Editing a helical minibinder against a (2Fe-2S) ferredoxin

The starting design was an 86-residue minibinder that laid two helices across a (2Fe-2S) ferredoxin from Sphingomonadales. All structures and effects described here came from calculations on the interface rather than from experiments.

Target sequence: MLVRFIDPEGREHVVEGEVGESAMRCATRALIPGVIGECGGAMACATCHCYAAPPAGATLPEPAPQERDMIDGCIDTRPTSRLTCQVVLEPALAGITFTVPASQV

Starting binder sequence: SEEREARIRELRRQIRSLRRVIEDLIAEFDIVRREYIAAVARAEREGGDSSEAERDYKRAQREYAKRIYKRSIGLRDLKHELRALQ

Co-folded model of the target and the binder:
Amino acid sequence: MLVRFIDPEGREHVVEGEVGESAMRCATRALIPGVIGECGGAMACATCHCYAAPPAGATLPEPAPQERDMIDGCIDTRPTSRLTCQVVLEPALAGITFTVPASQV
Amino acid sequence: SEEREARIRELRRQIRSLRRVIEDLIAEFDIVRREYIAAVARAEREGGDSSEAERDYKRAQREYAKRIYKRSIGLRDLKHELRALQ
Repeated sequence: MLVRFIDPEGREHVVEGEVGESAMRCATRALIPGVIGECGGAMACATCHCYAAPPAGATLPEPAPQERDMIDGCIDTRPTSRLTCQVVLEPALAGITFTVPASQV
Repeated sequence: SEEREARIRELRRQIRSLRRVIEDLIAEFDIVRREYIAAVARAEREGGDSSEAERDYKRAQREYAKRIYKRSIGLRDLKHELRALQ
């Protein structure tokens, strides 16, 4: 399935994601700038934080309370902020876009 | 109260400082990522092995992720305290 990442410089990366893997794993395998994505199984805040835009007609469930709490540890949070380690790729999300926050502000 | 206002100013200063630390760590790792990509490209051109570069990259990934996570927890805690005072 196709997944889009917009990096901190605004460049688009189209990546082949595997159903059942997290969006974070997809990003780290593709070496997306600004996604570090590994902290020994703990929820990695700023290392996997992205703004998520599901494709037309699809929705993401609201983040769980624990994820919402950890989003507060991220920089430049928005209402669309997600921890990509908590977003599992599924066919309905094909064409989902993740925007990597700029490293400043 | 004056004490509450002073604490709010201090929390905002600490939040700004910690955000900067996190931003710097992210930028440092981006350099590591670029160097790894270059090392892989060199190995491919020369018919060589990139296994050592990959091990170094994964080690750096784990180390930076731990450092950023620690600071992110601190940032979350500072933001929670600030909200409680406002």

The binder's first helix ran from the target's Ile75 and Asp76 past Ile36 to Pro33 and Leu31. The second returned over the target's Glu38 and Thr47 to a short helix bearing the acidic Asp69 and Asp72. Each mutant carried two binder edits and was compared with the template, meaning the best design up to that point.

Glutamate 23 to isoleucine with glycine 74 to glutamate was predicted to boost binding. In the first helix, Glu23 had sat near the like charge of the target's Asp76, whereas Ile23 rested against the target's Ile75 and Ser103. Trading repulsion for nonpolar contact was a plausible gain. Position 74 made no lasting contact either way, but losing a glycine may have steadied the second helix. This mutant became the template.

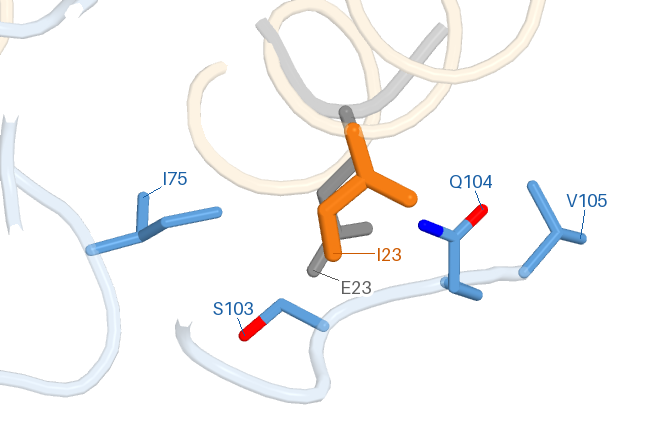
Glutamate 23 to isoleucine near the target's Ile75 and Ser103, with the old side chain gray, the new one orange and target residues blue. These views use one predicted model apiece and draw its polar contacts as dashes; the description keeps to bonds found in a majority of the models.

With arginine 20 to lysine and glutamine 61 to isoleucine, predicted affinity fell. Arg20 had only grazed the target's Val105. In the second helix, Ile61 still met the target's Ile36 and Glu38 but could not form the glutamine's hydrogen bond to the Ile36 backbone, which was the likelier cost.

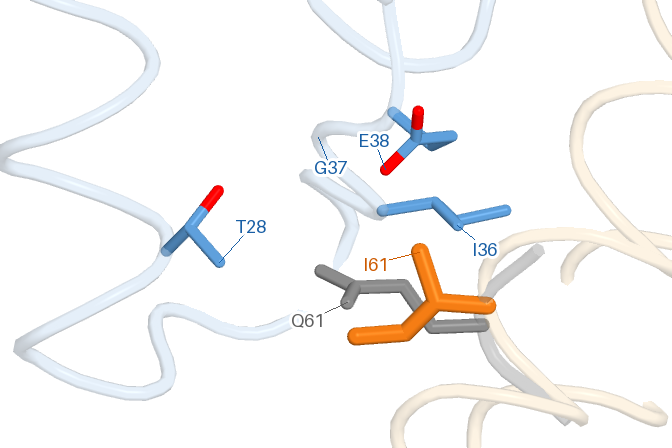
Glutamine 61 to isoleucine beside the target's Ile36, Gly37 and Glu38.

Isoleucine 23 to glutamate plus serine 72 to valine was expected to give a much weaker binder. Glu23 still touched the target's Ile75 but returned an acid to an unpromising spot. Val72, in the second helix, reached the target's Ala46 and lost the serine's hydrogen bond to the backbone of the target's Gly73. Either edit could have hurt.

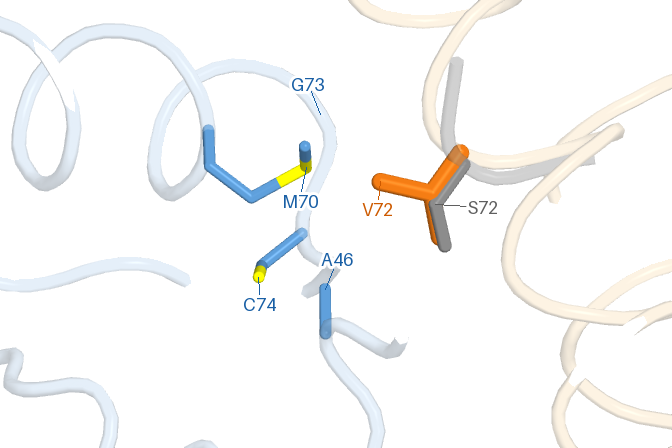
Serine 72 to valine near the target's Ala46 and Gly73.

Arginine 20 to proline and isoleucine 68 to aspartate were together computed to be favorable. Ile68 had simply leaned on the target's Thr47, while Asp68 also hydrogen-bonded to its backbone, probably a better match for an available backbone NH. The binder's Arg33 gained a bond to the target's Leu31 backbone, and its Arg76 reached the target's Met70. Pro20 had no lasting contact, and proline usually strains a helix, so its role was unclear. Both edits entered the template.

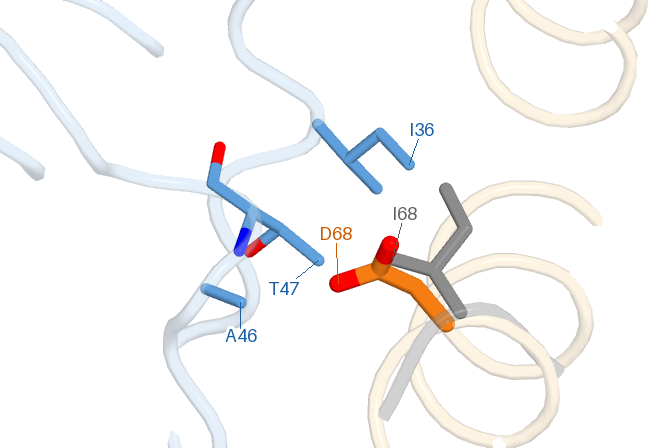
Isoleucine 68 to aspartate beside the target's Ala46 and Thr47.

Isoleucine 26 to phenylalanine with tyrosine 69 to histidine was predicted to be tolerated, with no clear change. The new ring in the first helix added the target's Gly34 and Ile36 to an existing contact with Gln104. Position 69 shifted from the target's Ala44 to Met70, and the binder's Asp68 lost its backbone bond. Gains and losses may have cancelled, and the template stayed as it was.

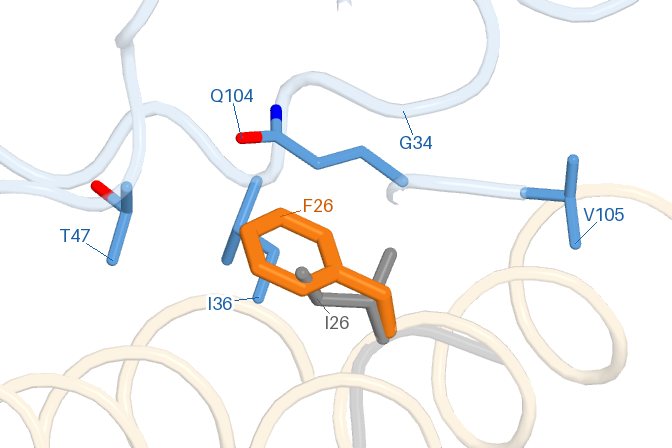
Isoleucine 26 to phenylalanine among the target's Gly34, Ile36 and Gln104.

Arginine 19 to glutamate with isoleucine 26 to phenylalanine was predicted to be severely damaging. No reliable binding arrangement emerged. Arg19 had lain against the target's Ile75 and formed a salt bridge with its Asp76. Since Phe26 had been accommodated in the previous mutant, the charge reversal was the stronger suspect.

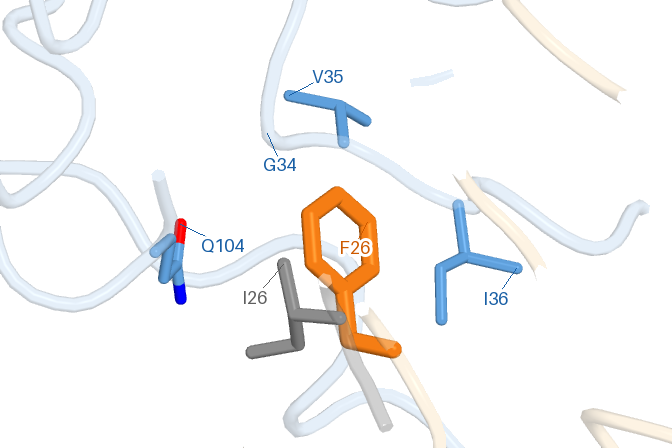
Isoleucine 26 to phenylalanine, overlaid on the template's pose near the target's Gly34, Ile36 and Gln104.

For arginine 33 to methionine and arginine 34 to glutamate, predicted affinity dropped sharply, and the binder could not be placed with confidence. Arg33 had covered the target's Pro33 and bonded to its Leu31 backbone, a bond methionine cannot supply. Arg34 had no lasting contact, though the pair also made the binder more negative against an acidic target.

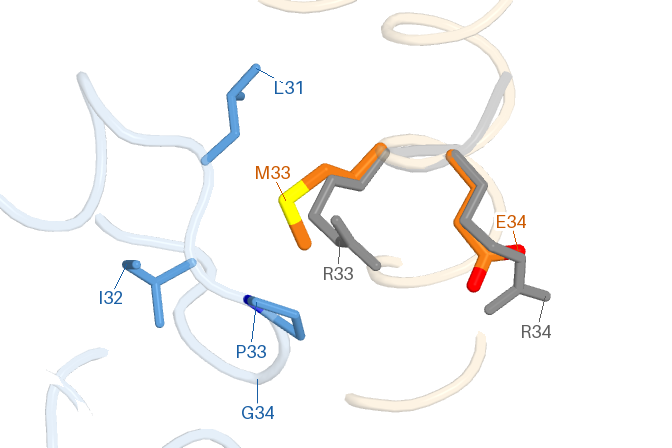
Arginine 33 to methionine and arginine 34 to glutamate, overlaid on the template's pose by the target's Leu31 and Pro33.

Arginine 33 to tyrosine combined with histidine 80 to glutamate was computed to be highly unfavorable. Again the model settled on no trustworthy complex. Tyrosine lacked the arginine's flexible, charged reach. Late in the second helix, His80 had hydrogen-bonded to the target's Asp69 and Asp72, both of which would probably repel a glutamate.

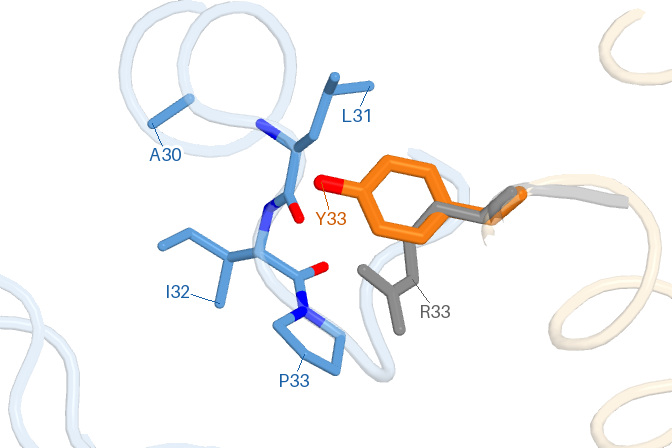
Arginine 33 to tyrosine, overlaid on the template's pose near the target's Leu31 and Pro33.

Tyrosine 36 to tryptophan and isoleucine 37 to leucine were predicted to diminish binding greatly. Both original residues, late in the first helix, had enclosed the target's Leu31. Trp36 lost that contact, Leu37 kept only a trace, and the binder's Tyr57 let go as well. This cluster apparently depended on shape as well as hydrophobicity.

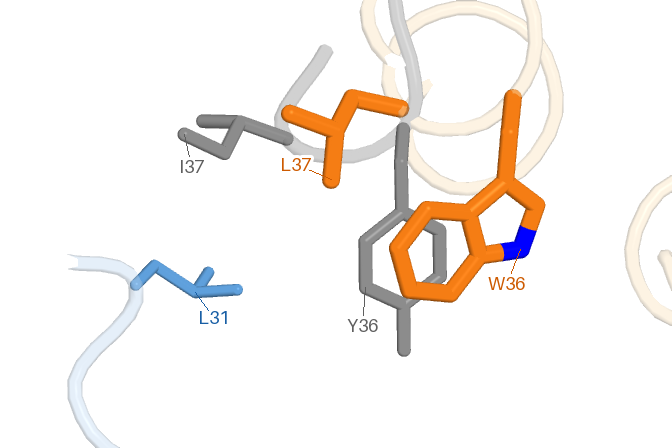
Tyrosine 36 to tryptophan and isoleucine 37 to leucine around the target's Leu31.

A mutant with isoleucine 23 to glycine and phenylalanine 29 to tyrosine was expected to be a far weaker binder. Gly23 gave up the contact with the target's Ile75 and may have loosened the helix. Tyr29 stayed against the target's Ile36 but brought a hydroxyl to a nonpolar contact. The binder's Asp68 also lost its backbone bond.

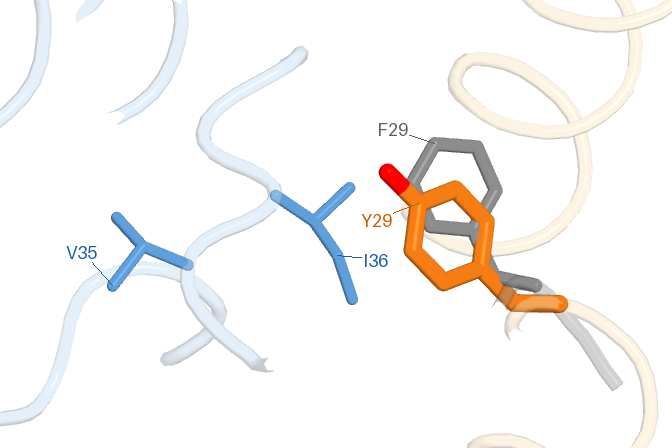
Phenylalanine 29 to tyrosine next to the target's Val35 and Ile36.

Isoleucine 26 to valine with aspartate 30 to serine lowered predicted affinity steeply. Val26 still met the target's Gln104, while position 30 moved from brushing the target's Pro33 and Gly34 to brushing Gln104 and Val105. The binder's Arg33 left the target's Pro33 and switched its backbone bond from Leu31 to Val35, and the binder's Tyr36 came off Leu31. The smaller side chains may have let the first helix slip.

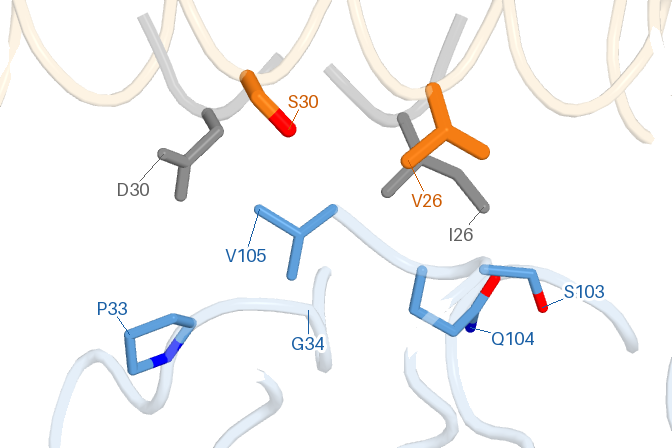
Isoleucine 26 to valine and aspartate 30 to serine near the target's Pro33, Gly34, Gln104 and Val105.

Leucine 25 to alanine with isoleucine 26 to valine was computed to be unfavorable. Ala25 lost the leucine's faint contact with the target's Ile36, and Val26 again kept the target's Gln104. Reduced nonpolar bulk may have mattered, but such small contact changes did not settle the cause.

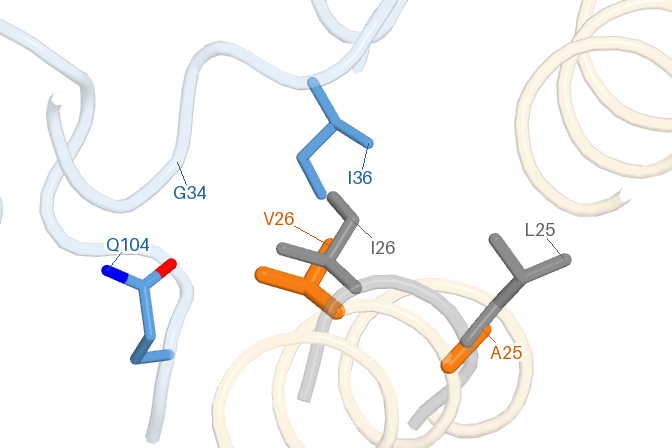
Isoleucine 26 to valine and leucine 25 to alanine near the target's Ile36 and Gln104.

Predicted affinity also declined with alanine 27 to leucine and arginine 62 to tryptophan. Position 27 remained marginal, near the end of the target chain. Trp62 touched the target's Gly40 as well as Glu38, but removed a positive charge beside that acid, which may have outweighed the extra surface. The binder's Arg33 lost its backbone bond too.

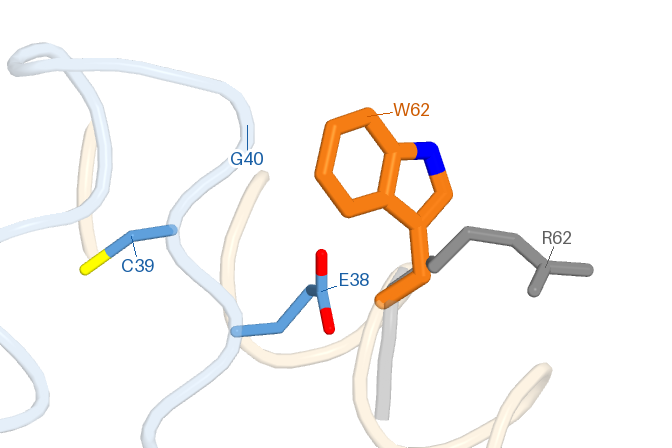
Arginine 62 to tryptophan by the target's Glu38 and Gly40.

Glutamine 61 to tyrosine together with tyrosine 69 to arginine was predicted to be very damaging, and the docking became uncertain. In this template, Gln61 bonded to the backbones of the target's Ile36 and Gly37, and Tyr69 rested on the target's Ala44. Like isoleucine earlier, tyrosine lacked the amide that seemed to suit position 61, although Arg69 could have shared the blame.

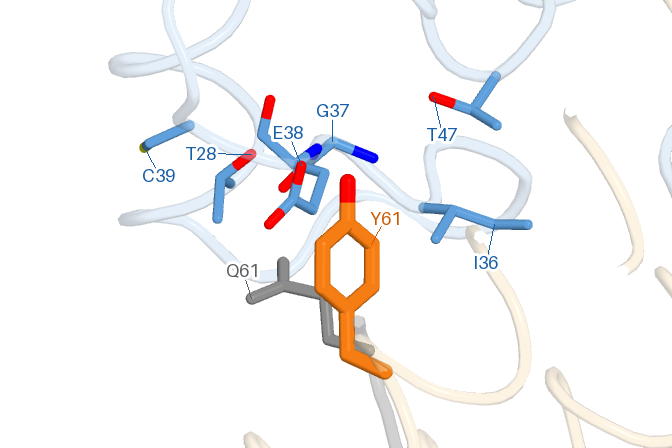
Glutamine 61 to tyrosine, overlaid on the template's pose near the target's Ile36, Gly37 and Glu38.

Aspartate 68 to isoleucine plus serine 72 to threonine was expected to yield a weaker binder. Ile68 kept touching the target's Thr47 without the backbone bond, consistent with aspartate having helped earlier. Thr72 added the target's Ala46 to its contact with Gly73, while the binder's Arg76 and Lys79 each lost some contact with the target's short helix.

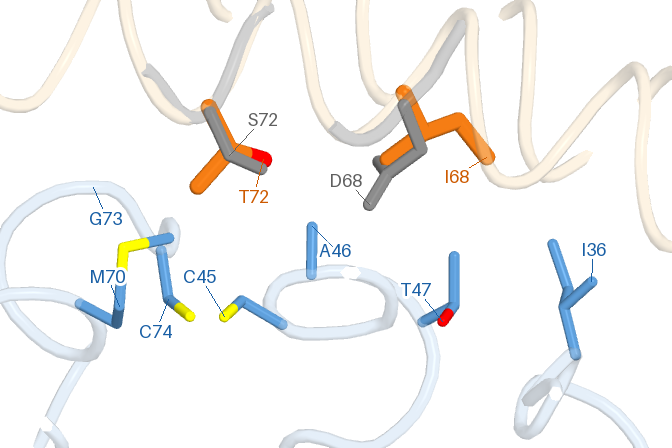
Aspartate 68 to isoleucine and serine 72 to threonine near the target's Ala46, Thr47 and Gly73.

Phenylalanine 29 to tyrosine with isoleucine 37 to valine was computed to be strongly unfavorable. The new residues kept their respective target partners, Ile36 and Leu31. However, the binder's Arg33 lost its backbone bond and its Gln61 stopped pressing against the target's Ile36. Both Tyr29 mutants fared badly, suggesting an unwelcome hydroxyl, though neither tested it alone.

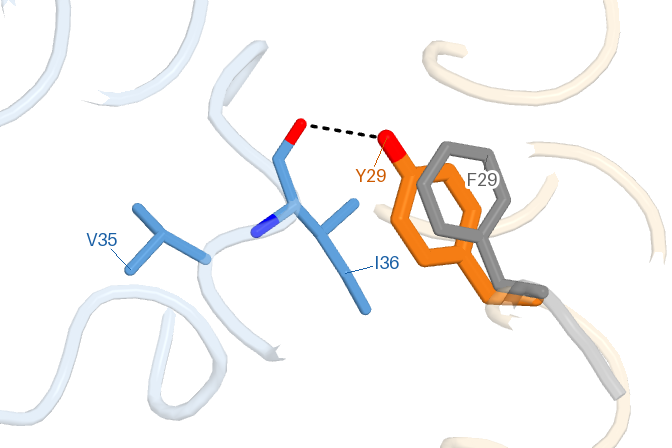
Phenylalanine 29 to tyrosine beside the target's Val35 and Ile36.

Tyrosine 57 to tryptophan and arginine 76 to valine were predicted to diminish binding. Trp57 still lay against the target's Leu31. Val76 retained the target's Met70 and Asp72 but gave up the salt bridge to Asp69, a likely cost on this acidic patch. The binder's Arg33 and Lys79 also each lost a backbone bond.

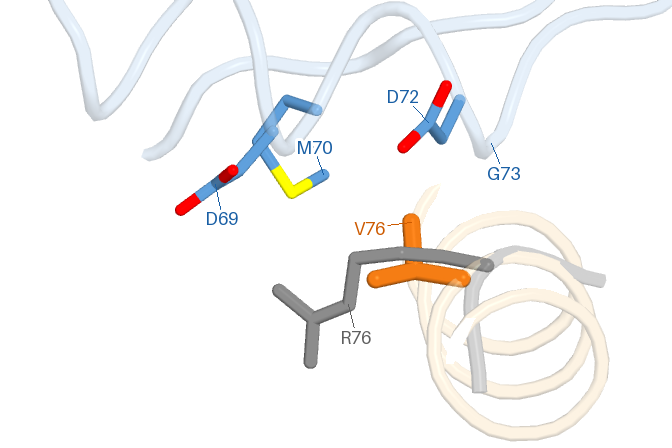
Arginine 76 to valine facing the target's Asp69, Met70 and Asp72.

With alanine 27 to tryptophan and serine 72 to histidine, predicted affinity fell a long way. Trp27 merely skimmed the target's Gln104. His72 reached the target's Ala46 and bonded to its Gly73 backbone, yet the binder's Asp68 lost its own bond and Arg76 left the target's Met70. The larger residue may have displaced the second helix.

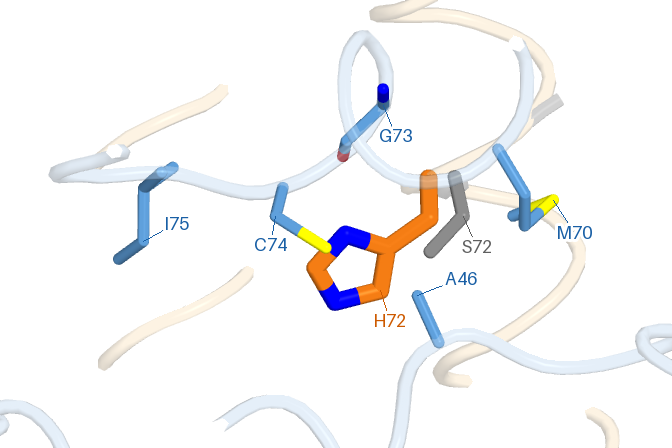
Serine 72 to histidine near the target's Ala46, Met70 and Gly73.

Isoleucine 37 to glycine with serine 72 to tyrosine was predicted to be heavily damaging. The binder adopted a different pose, with Gly37 only glancing off the target's Leu31 and nearby residues. Tyr72 left the target's Gly73 for Cys45, Thr47 and a hydrogen bond to Glu38. Losing a nonpolar anchor while enlarging a close contact probably disfavored the original fit.

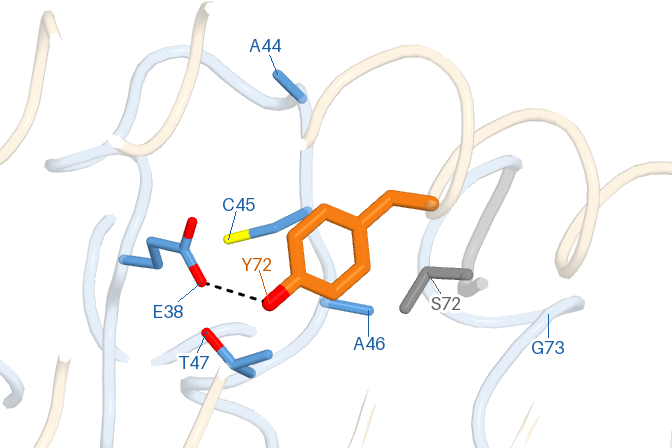
Serine 72 to tyrosine among the target's Glu38, Cys45 and Thr47.

The best design overall carried four edits: arginine 20 to proline, glutamate 23 to isoleucine, isoleucine 68 to aspartate and glycine 74 to glutamate. Its interface was confidently modelled, and it was expected to be a much stronger binder than the starting design.

Final binder sequence: SEEREARIRELRRQIRSLRPVIIDLIAEFDIVRREYIAAVARAEREGGDSSEAERDYKRAQREYAKRDYKRSIELRDLKHELRALQ

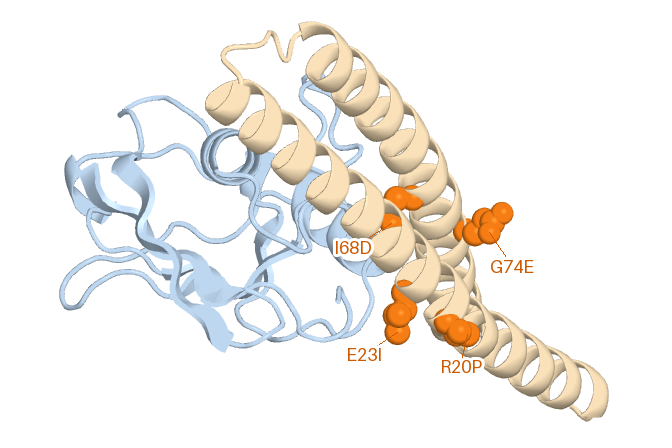
The final complex, with the target pale blue, the binder pale orange and side chains that differ from the start as orange spheres.

Because edits came in pairs, lessons about single positions remained inferences. The predictions favored closely fitted nonpolar side chains at three places: the binder's Ile22 and Ile23 on the target's Ile75, Phe29 on the target's Ile36, and Tyr36, Ile37 and Tyr57 around the target's Leu31. Between these, they favored polar groups able to bond to the target's backbone, namely the binder's Arg33 to Leu31, Gln61 to Ile36 and Gly37, and Asp68 to Thr47.

The target's acids were best matched by basic or hydrogen-bonding residues, with the binder's Arg19 at Asp76, Arg62 at Glu38, and Arg76, Lys79, His80 and Arg83 along the Asp69 and Asp72 patch. Position 72 appeared to need a small residue against the target's Gly73, since every mutant that enlarged the serine was computed to be worse. The predictions argued against placing acids opposite the target's acids, reshaping the cluster around Leu31, shrinking position 26, or trading a backbone hydrogen bond for extra bulk.